Researcher: The target is bacterial thioredoxin: MSVFSITNNNYHEEVVASGKPVLLDFWAPWCGPCKKLSPVVDKIAEENPHIKVGKVNVEEQRELAEKFHIMSIPALVLMKEGKAVASSVGVKPQAAIEKMLNS

The starting antibody Fv, numbered sequentially along each chain, is: VH: QVQLVQSGAEVKKPGASVKVSCRASGYSVEDHVISWVRQAPGQGLEWMGWISPLTLMIDYSQKLQGRVTMTTDTSTNTVYMELRTLQSDDTAVYYCARQESPFSLSDRRGRTQVWGQGTTVTVSS VL: DVVMTQSPLSLPVTLGQPASISCRSSQSLYRGHWGYDLNWFQQGPGQSPRRLIYKHSILSSGVPDRFSGSGSGTDFTLKISRVEAEDVGVYYCMQTLHSQFTFGGGTKVEIK

Predicted starting complex, target first:
Amino acid sequence: MSVFSITNNNYHEEVVASGKPVLLDFWAPWCGPCKKLSPVVDKIAEENPHIKVGKVNVEEQRELAEKFHIMSIPALVLMKEGKAVASSVGVKPQAAIEKMLNS
Amino acid sequence: QVQLVQSGAEVKKPGASVKVSCRASGYSVEDHVISWVRQAPGQGLEWMGWISPLTLMIDYSQKLQGRVTMTTDTSTNTVYMELRTLQSDDTAVYYCARQESPFSLSDRRGRTQVWGQGTTVTVSS
Amino acid sequence: DVVMTQSPLSLPVTLGQPASISCRSSQSLYRGHWGYDLNWFQQGPGQSPRRLIYKHSILSSGVPDRFSGSGSGTDFTLKISRVEAEDVGVYYCMQTLHSQFTFGGGTKVEIK
């Protein structure tokens, strides 16, 4: 289980109580750039089994998008022990995202 | 009751740096994103970047990338904007403004955008 | 970057008459059911900007309802139903959908 749909109902279990770092990907169906980033994030999940990847559909999870101060999508937030430790905005190449994961 | 109070005017020489503070009053600075906007004399508004103290999310204007840094000091409820390698065309009034989430529809009226009073930075030889 | 184009650049107005300012973006500002991320600001001489409208059509708190915003996609309009003396200043549109936020060039409104 390397990629999860994160909802308000499972956020605590899958993100806050996670035993691994969690990379959150905030996206929406109307977001063209999000569709470009999605396969990059999927590949990161496959190549990095030590992290968990969670995708947040902002159309369905309005409260999470607001809670995280999401200003633009796509947005990536790296969570460790329930706290945000790094982030990026916009489409990024895989190498840039992997650099963020190691910070 | 919510206010953003900025540091005072600064005069700098070309090549120096300036660090402008923006102190939140009446709310915790971690609760909202802060955007920075500047205005050169007689010119329009120019967006510089925004920062979320909660999520560490930042984006800088591409024009200023490499010269600008935005930081937060939660112990003093303050956000900072530092602009390095100043040139004469960096002479401007610098504003901070509170930014609300674009993903909220919970209050379609009553939202108030809070702006700081502005900080004049003059770069001259 | 998203280019925001305002017209007119200068708008002389008569007190009590309607006024209209146009803003066009180079890309759609659609944000799903949250509407369009187009904002309108007014700046009086020597003052900080004041936001009038966000989400293209929603009035900010304390803004009189003689102001209204409309539009969709890439074309947006700010209207003042009856101009008052305090409405002078420079009006800016701003997009906040794409993270490189960008302002329009401004429209100077003056009484005459």

Modeller: All structures and binding changes here are computed predictions, not measurements.

Researcher: Suppose someone swaps in VH S106M. Is that an upgrade for binding?

Modeller: No, it is predicted to be more of a wash. Neither serine nor methionine at this CDR-H3 position keeps hold of the target. VH R108 gains a salt bridge to target E66 without evident benefit, so the starting design stays.

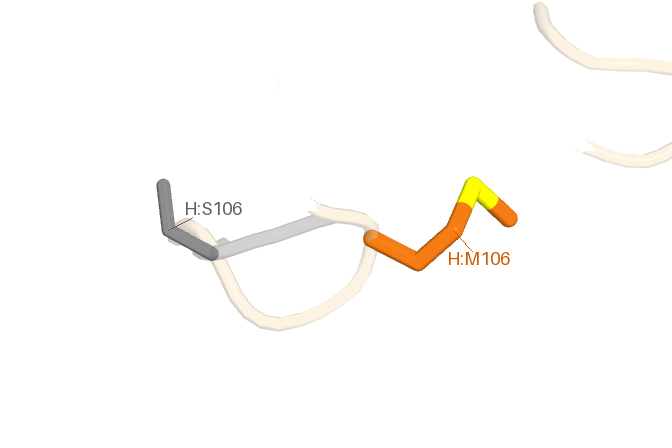
VH S106M, with the old binder laid onto the new pose, shows the old side chain in gray and the new in orange, with no target residue (otherwise blue) close enough to draw. Dashes in these pictures mark polar contacts in a single prediction; some don't hold up in repeat predictions, and the text doesn't count them.

Researcher: Is the VL L97K candidate worth synthesizing for tighter binding?

Modeller: Likely so, since predicted binding improves. The CDR-L3 leucine only grazes target S72, and lysine has no lasting contact, so local contacts don't explain the gain. Elsewhere, VH L54 meets target F68 and VH F103 meets target S72, while other contacts lapse. This becomes the best design so far.

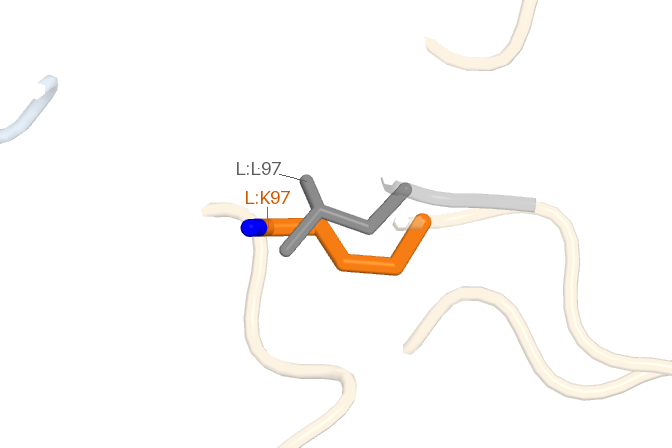
VL L97K, with no target residue close enough to draw.

Researcher: Tell me whether VH S101W improves affinity.

Modeller: No, predicted affinity drops sharply. This CDR-H3 serine rests against target H69 and hydrogen-bonds to the backbone of I70. Tryptophan gives up both and lies against the target's R62, A65 and E66 instead. The spot seems to suit a small polar side chain.

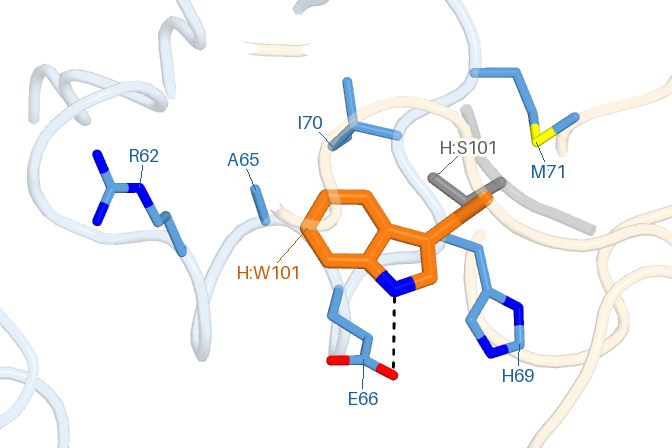
VH S101W with target R62, A65, E66, H69, I70 and M71.

Researcher: Does VH F103L strengthen or weaken the complex?

Modeller: It weakens the modelled complex. The CDR-H3 phenylalanine touches target W30, V58, I70, S72 and I73, a largely hydrophobic patch. Leucine keeps only V58 and I70, probably because it lacks the ring's reach and flat face.

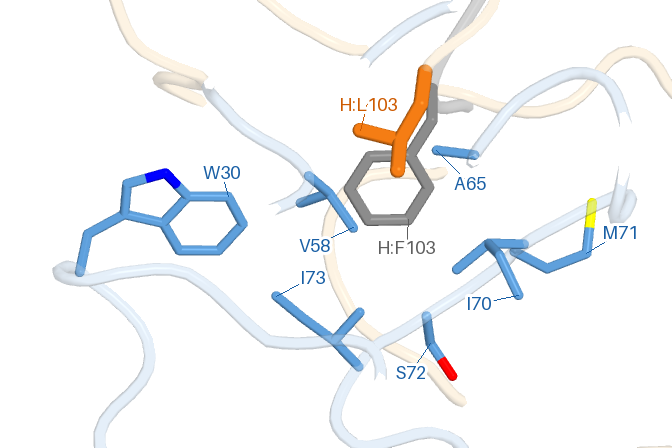
VH F103L with target W30, V58, A65, I70, M71, S72 and I73.

Researcher: Can a candidate with VH E30T and VL H33W out-bind the best design so far?

Modeller: No, a tie is predicted. Either residue at VH 30, in CDR-H1, only brushes target H69. In CDR-L1, tryptophan loses histidine's hydrogen bonds to target E59 and R62 but still leans on R62, suggesting those bonds are dispensable. Neither swap is kept.

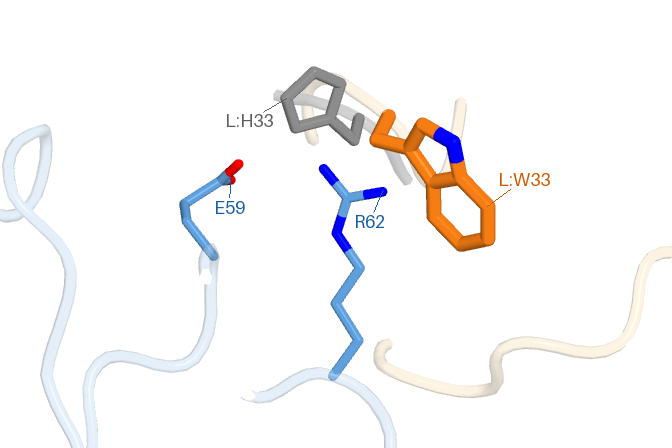
VL H33W with target E59 and R62.

Researcher: Suppose VH W50A and VL G32F go in together. Is that an upgrade?

Modeller: No, a predicted downgrade. Alanine removes the CDR-H2 tryptophan's contact with target M71, and VH L56 and M57 lose their backbone hydrogen bonds to target S87. The new CDR-L1 phenylalanine reaches target E59, where glycine had no stable contact. Losing the tryptophan is a plausible cause, but the swaps can't be separated.

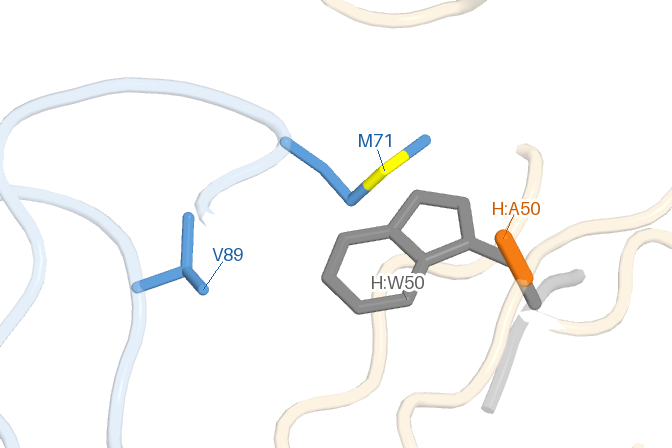
VH W50A with target M71 and V89.

Researcher: Is VH V33T with VL S99D worth making if I want tighter binding?

Modeller: No, it is expected to bind worse. In CDR-H1, threonine touches target M71 as valine does. In CDR-L3, aspartate turns a glancing contact with target S72 into a hydrogen bond. Those contacts don't explain the loss, though stripping water from either more polar group could be costly.

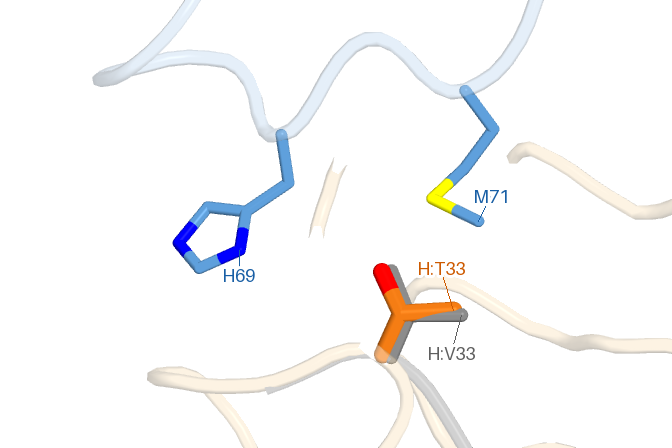
VH V33T with target H69 and M71.

Researcher: Does VH S101Y improve affinity for the target?

Modeller: No, computed affinity falls a long way. Tyrosine lies against target A65 and E66 and hydrogen-bonds to the E66 backbone, but serine's contacts with target H69 and I70 are gone. As with tryptophan, new contacts on the helix appear a poor trade for those on the loop.

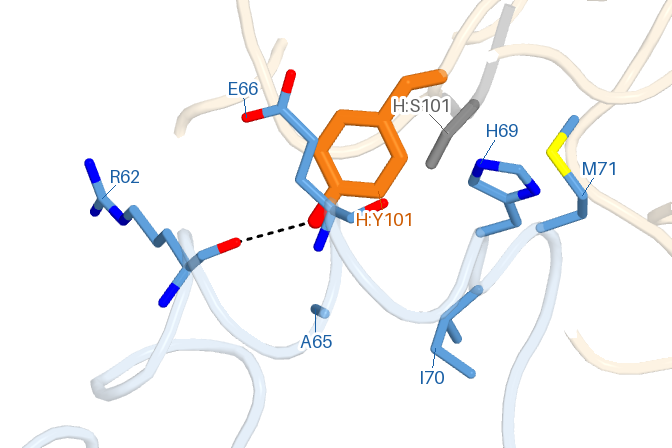
VH S101Y with target R62, A65, E66, H69, I70 and M71.

Researcher: Do VH Q99E and VL H33R together strengthen or weaken the complex?

Modeller: Neither, in the prediction. VH 99, in CDR-H3, skims target M71 either way. Arginine replaces histidine's hydrogen bonds with a salt bridge to target E59, but also sits near the positive R62, so attraction and repulsion may cancel. The pair is not carried forward.

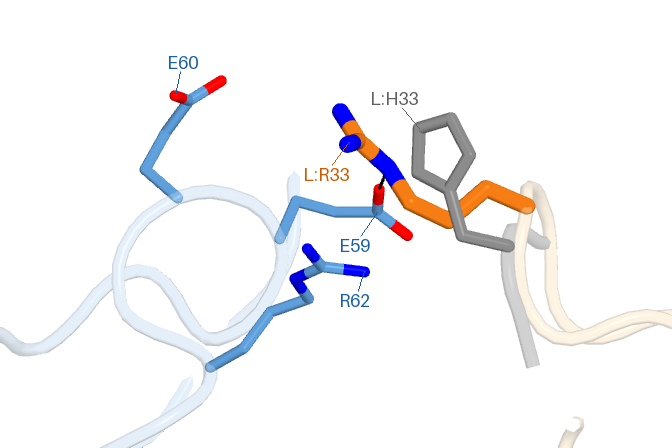
VL H33R with target E59, E60 and R62.

Researcher: Can VL W34L out-bind the best design so far?

Modeller: No, it is predicted to fall short. The CDR-L1 tryptophan spans target V58, E59 and R62, whereas leucine reaches only R62. A broad ring probably does better at covering the valine and the nonpolar stems of its charged neighbours.

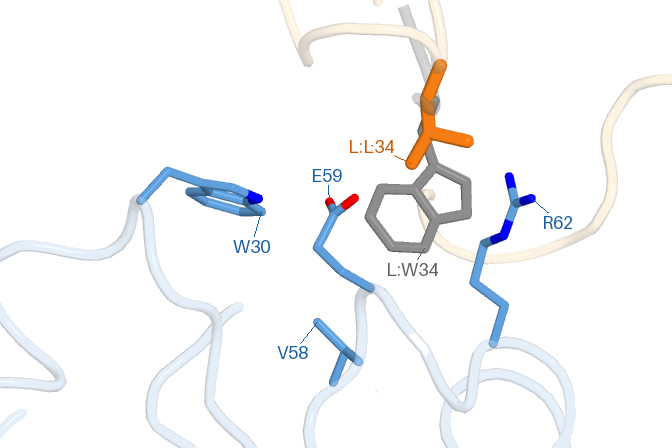
VL W34L with target W30, V58, E59 and R62.

Researcher: Suppose someone swaps in VH S104R. Would binding get an upgrade?

Modeller: No, modelled binding is about level. The CDR-H3 serine hardly reaches target E66, while arginine lies against it and forms a salt bridge. Water competition and lost flexibility may offset that attraction, and VH L54 also leaves target F68. Serine stays.

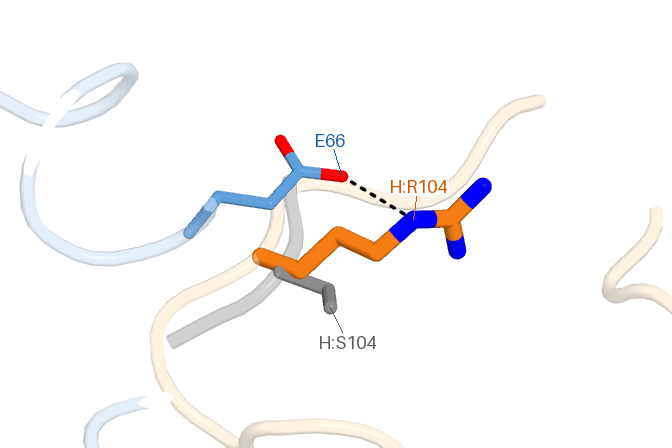
VH S104R with target E66.

Researcher: Is the VH S101I candidate worth synthesizing for a tighter hold?

Modeller: No, its predicted binding is worse. Isoleucine touches target H69 and E66, but its side chain cannot hydrogen-bond to the I70 backbone. Tryptophan and tyrosine lose that bond too, which points to serine's hydroxyl as important. Isoleucine may suffer less because it is smaller and keeps H69.

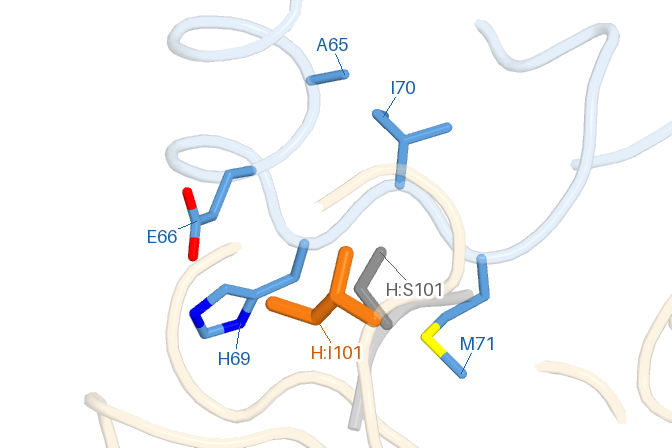
VH S101I with target A65, E66, H69, I70 and M71.

Researcher: Can you tell me whether VH L54H improves affinity?

Modeller: It lowers the predicted affinity. The CDR-H2 leucine sits against target F68, while histidine sits against H69 instead. Exchanging a hydrophobic pairing for a more polar one is the likely cost.

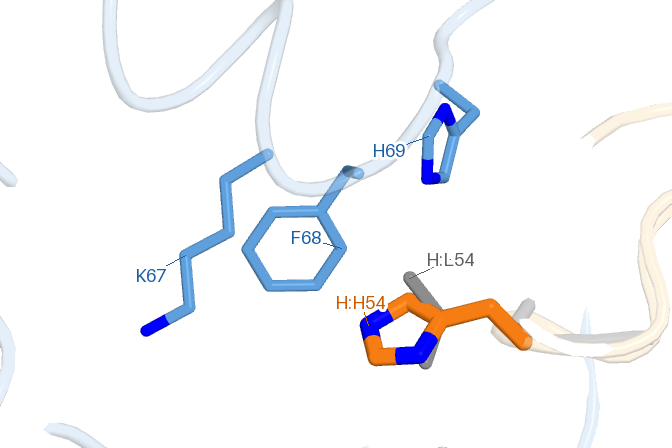
VH L54H with target K67, F68 and H69.

Researcher: Does VH M57L make the complex stronger or weaker?

Modeller: Stronger, as modelled. The CDR-H2 methionine touches target A75, S87 and V89. Leucine trades A75 for V77 and loses a backbone hydrogen bond to S87, as does VH L56, while VH W50 gains target V89 and VH S52 gains target H69. The shorter side chain may let the loop settle better against these strands. It joins VL L97K in the best design so far.

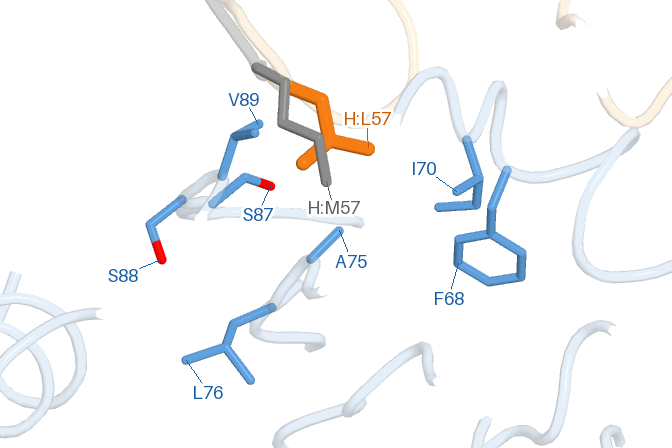
VH M57L with target F68, I70, A75, L76, S87, S88 and V89.

Researcher: Can VH L57A with VH E100T out-bind that design?

Modeller: Yes, it is predicted to, and both swaps are carried forward. Alanine gives up leucine's hold on target V77 and only grazes S87 and V89. VH 100, in CDR-H3, skims target M71 before and after. Meanwhile VH T55 reaches target V77, VH L54 regains target F68, and VH S101 regains target H69. The neighbours may be seating better, though this candidate alone can't credit either swap.

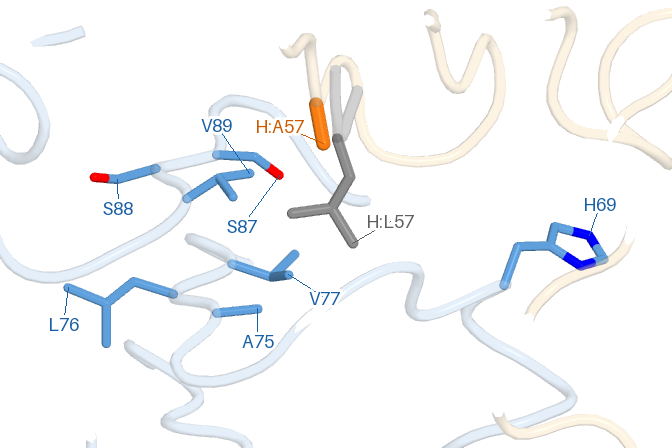
VH L57A with target H69, A75, L76, V77, S87, S88 and V89.

Researcher: Suppose VH F103Y and VL R31F are swapped in. Is that an upgrade?

Modeller: No, a computed downgrade. Tyrosine keeps target V58 and I70 and adds A65, but loses W30, M71, S72 and I73. The CDR-L1 phenylalanine rests on target W30, which arginine only brushed. The added hydroxyl may fit the hydrophobic patch poorly, but either swap could be responsible.

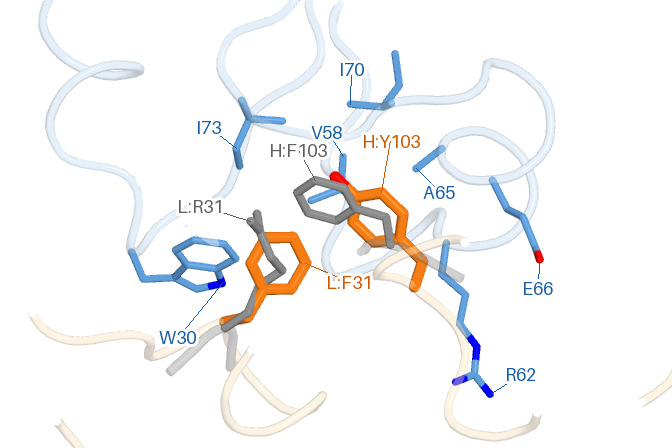
VH F103Y and VL R31F with target W30, V58, R62, A65, E66, I70 and I73.

Researcher: Is VH A57L worth making if my goal is tighter binding?

Modeller: No, it is expected to bind worse. Leucine recovers its contacts with target V77, S87 and V89, but VH L54 loses target F68 and VH S101 loses target H69. Because VH T100 stays, this isolates position 57: alanine is favored in this background, perhaps because it leaves its neighbours room.

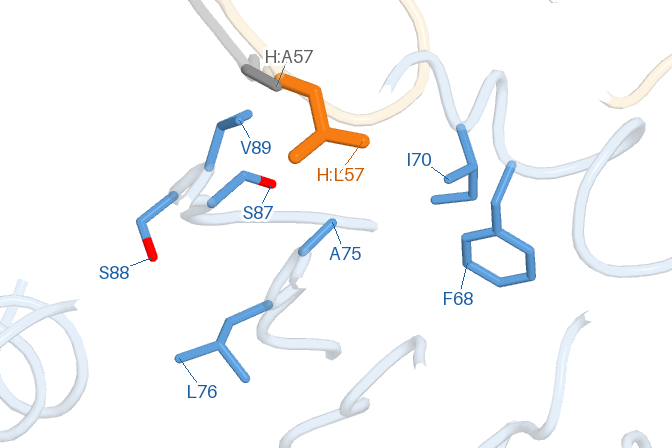
VH A57L with target F68, I70, A75, L76, S87, S88 and V89.

Researcher: Tell me whether affinity improves with VH R109K.

Modeller: No, predicted affinity is steady. The CDR-H3 arginine forms a salt bridge with target E66, while lysine makes no persistent contact, so that bridge seems to contribute little. Arginine stays.

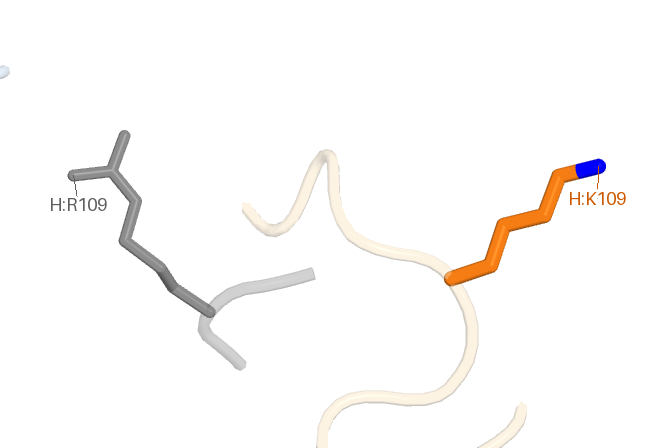
VH R109K, with the old binder laid onto the new pose and no target residue close enough to draw.

Researcher: Which design is best overall?

Modeller: The one carrying VL L97K, VH M57A and VH E100T relative to the start. It is predicted to bind far better than the starting design, with a confidently modelled interface: VH: QVQLVQSGAEVKKPGASVKVSCRASGYSVEDHVISWVRQAPGQGLEWMGWISPLTLAIDYSQKLQGRVTMTTDTSTNTVYMELRTLQSDDTAVYYCARQTSPFSLSDRRGRTQVWGQGTTVTVSS VL: DVVMTQSPLSLPVTLGQPASISCRSSQSLYRGHWGYDLNWFQQGPGQSPRRLIYKHSILSSGVPDRFSGSGSGTDFTLKISRVEAEDVGVYYCMQTKHSQFTFGGGTKVEIK

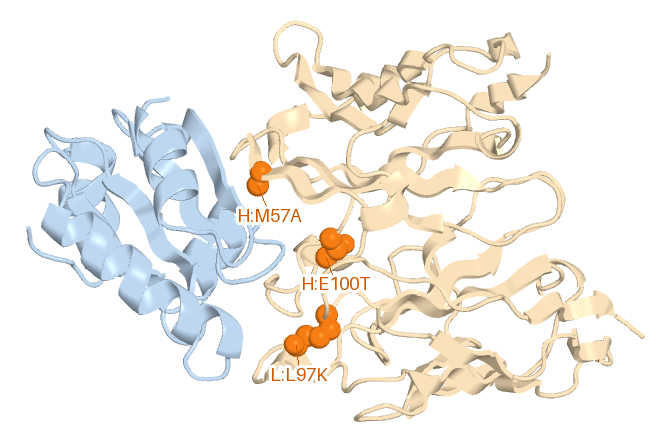
The whole final complex, with the target pale blue, the binder pale orange and side chains that differ from the start as orange spheres.

Researcher: What does this target want from a binder?

Modeller: The predictions favor aromatic cover of its hydrophobic surface: phenylalanine at VH 103 against target W30, V58 and I70 through I73, and tryptophan at VL 34 across target V58, E59 and R62. Target M71 is surrounded by VH V33, W50 and P102 and VL F101, though the case for keeping V33 and W50 rests on paired swaps. The predictions also favor serine at VH 101, bonding to the target's I70 backbone, leucine at VH 54 beside target F68, and a small alanine at VH 57.

They argue against bulk at VH 101, leucine in place of the rings at VH 103 or VL 34, and histidine at VH 54. Candidates that add salt bridges to target E59 or E66 show no predicted gain, so close fit appears to matter more here than extra charge pairing.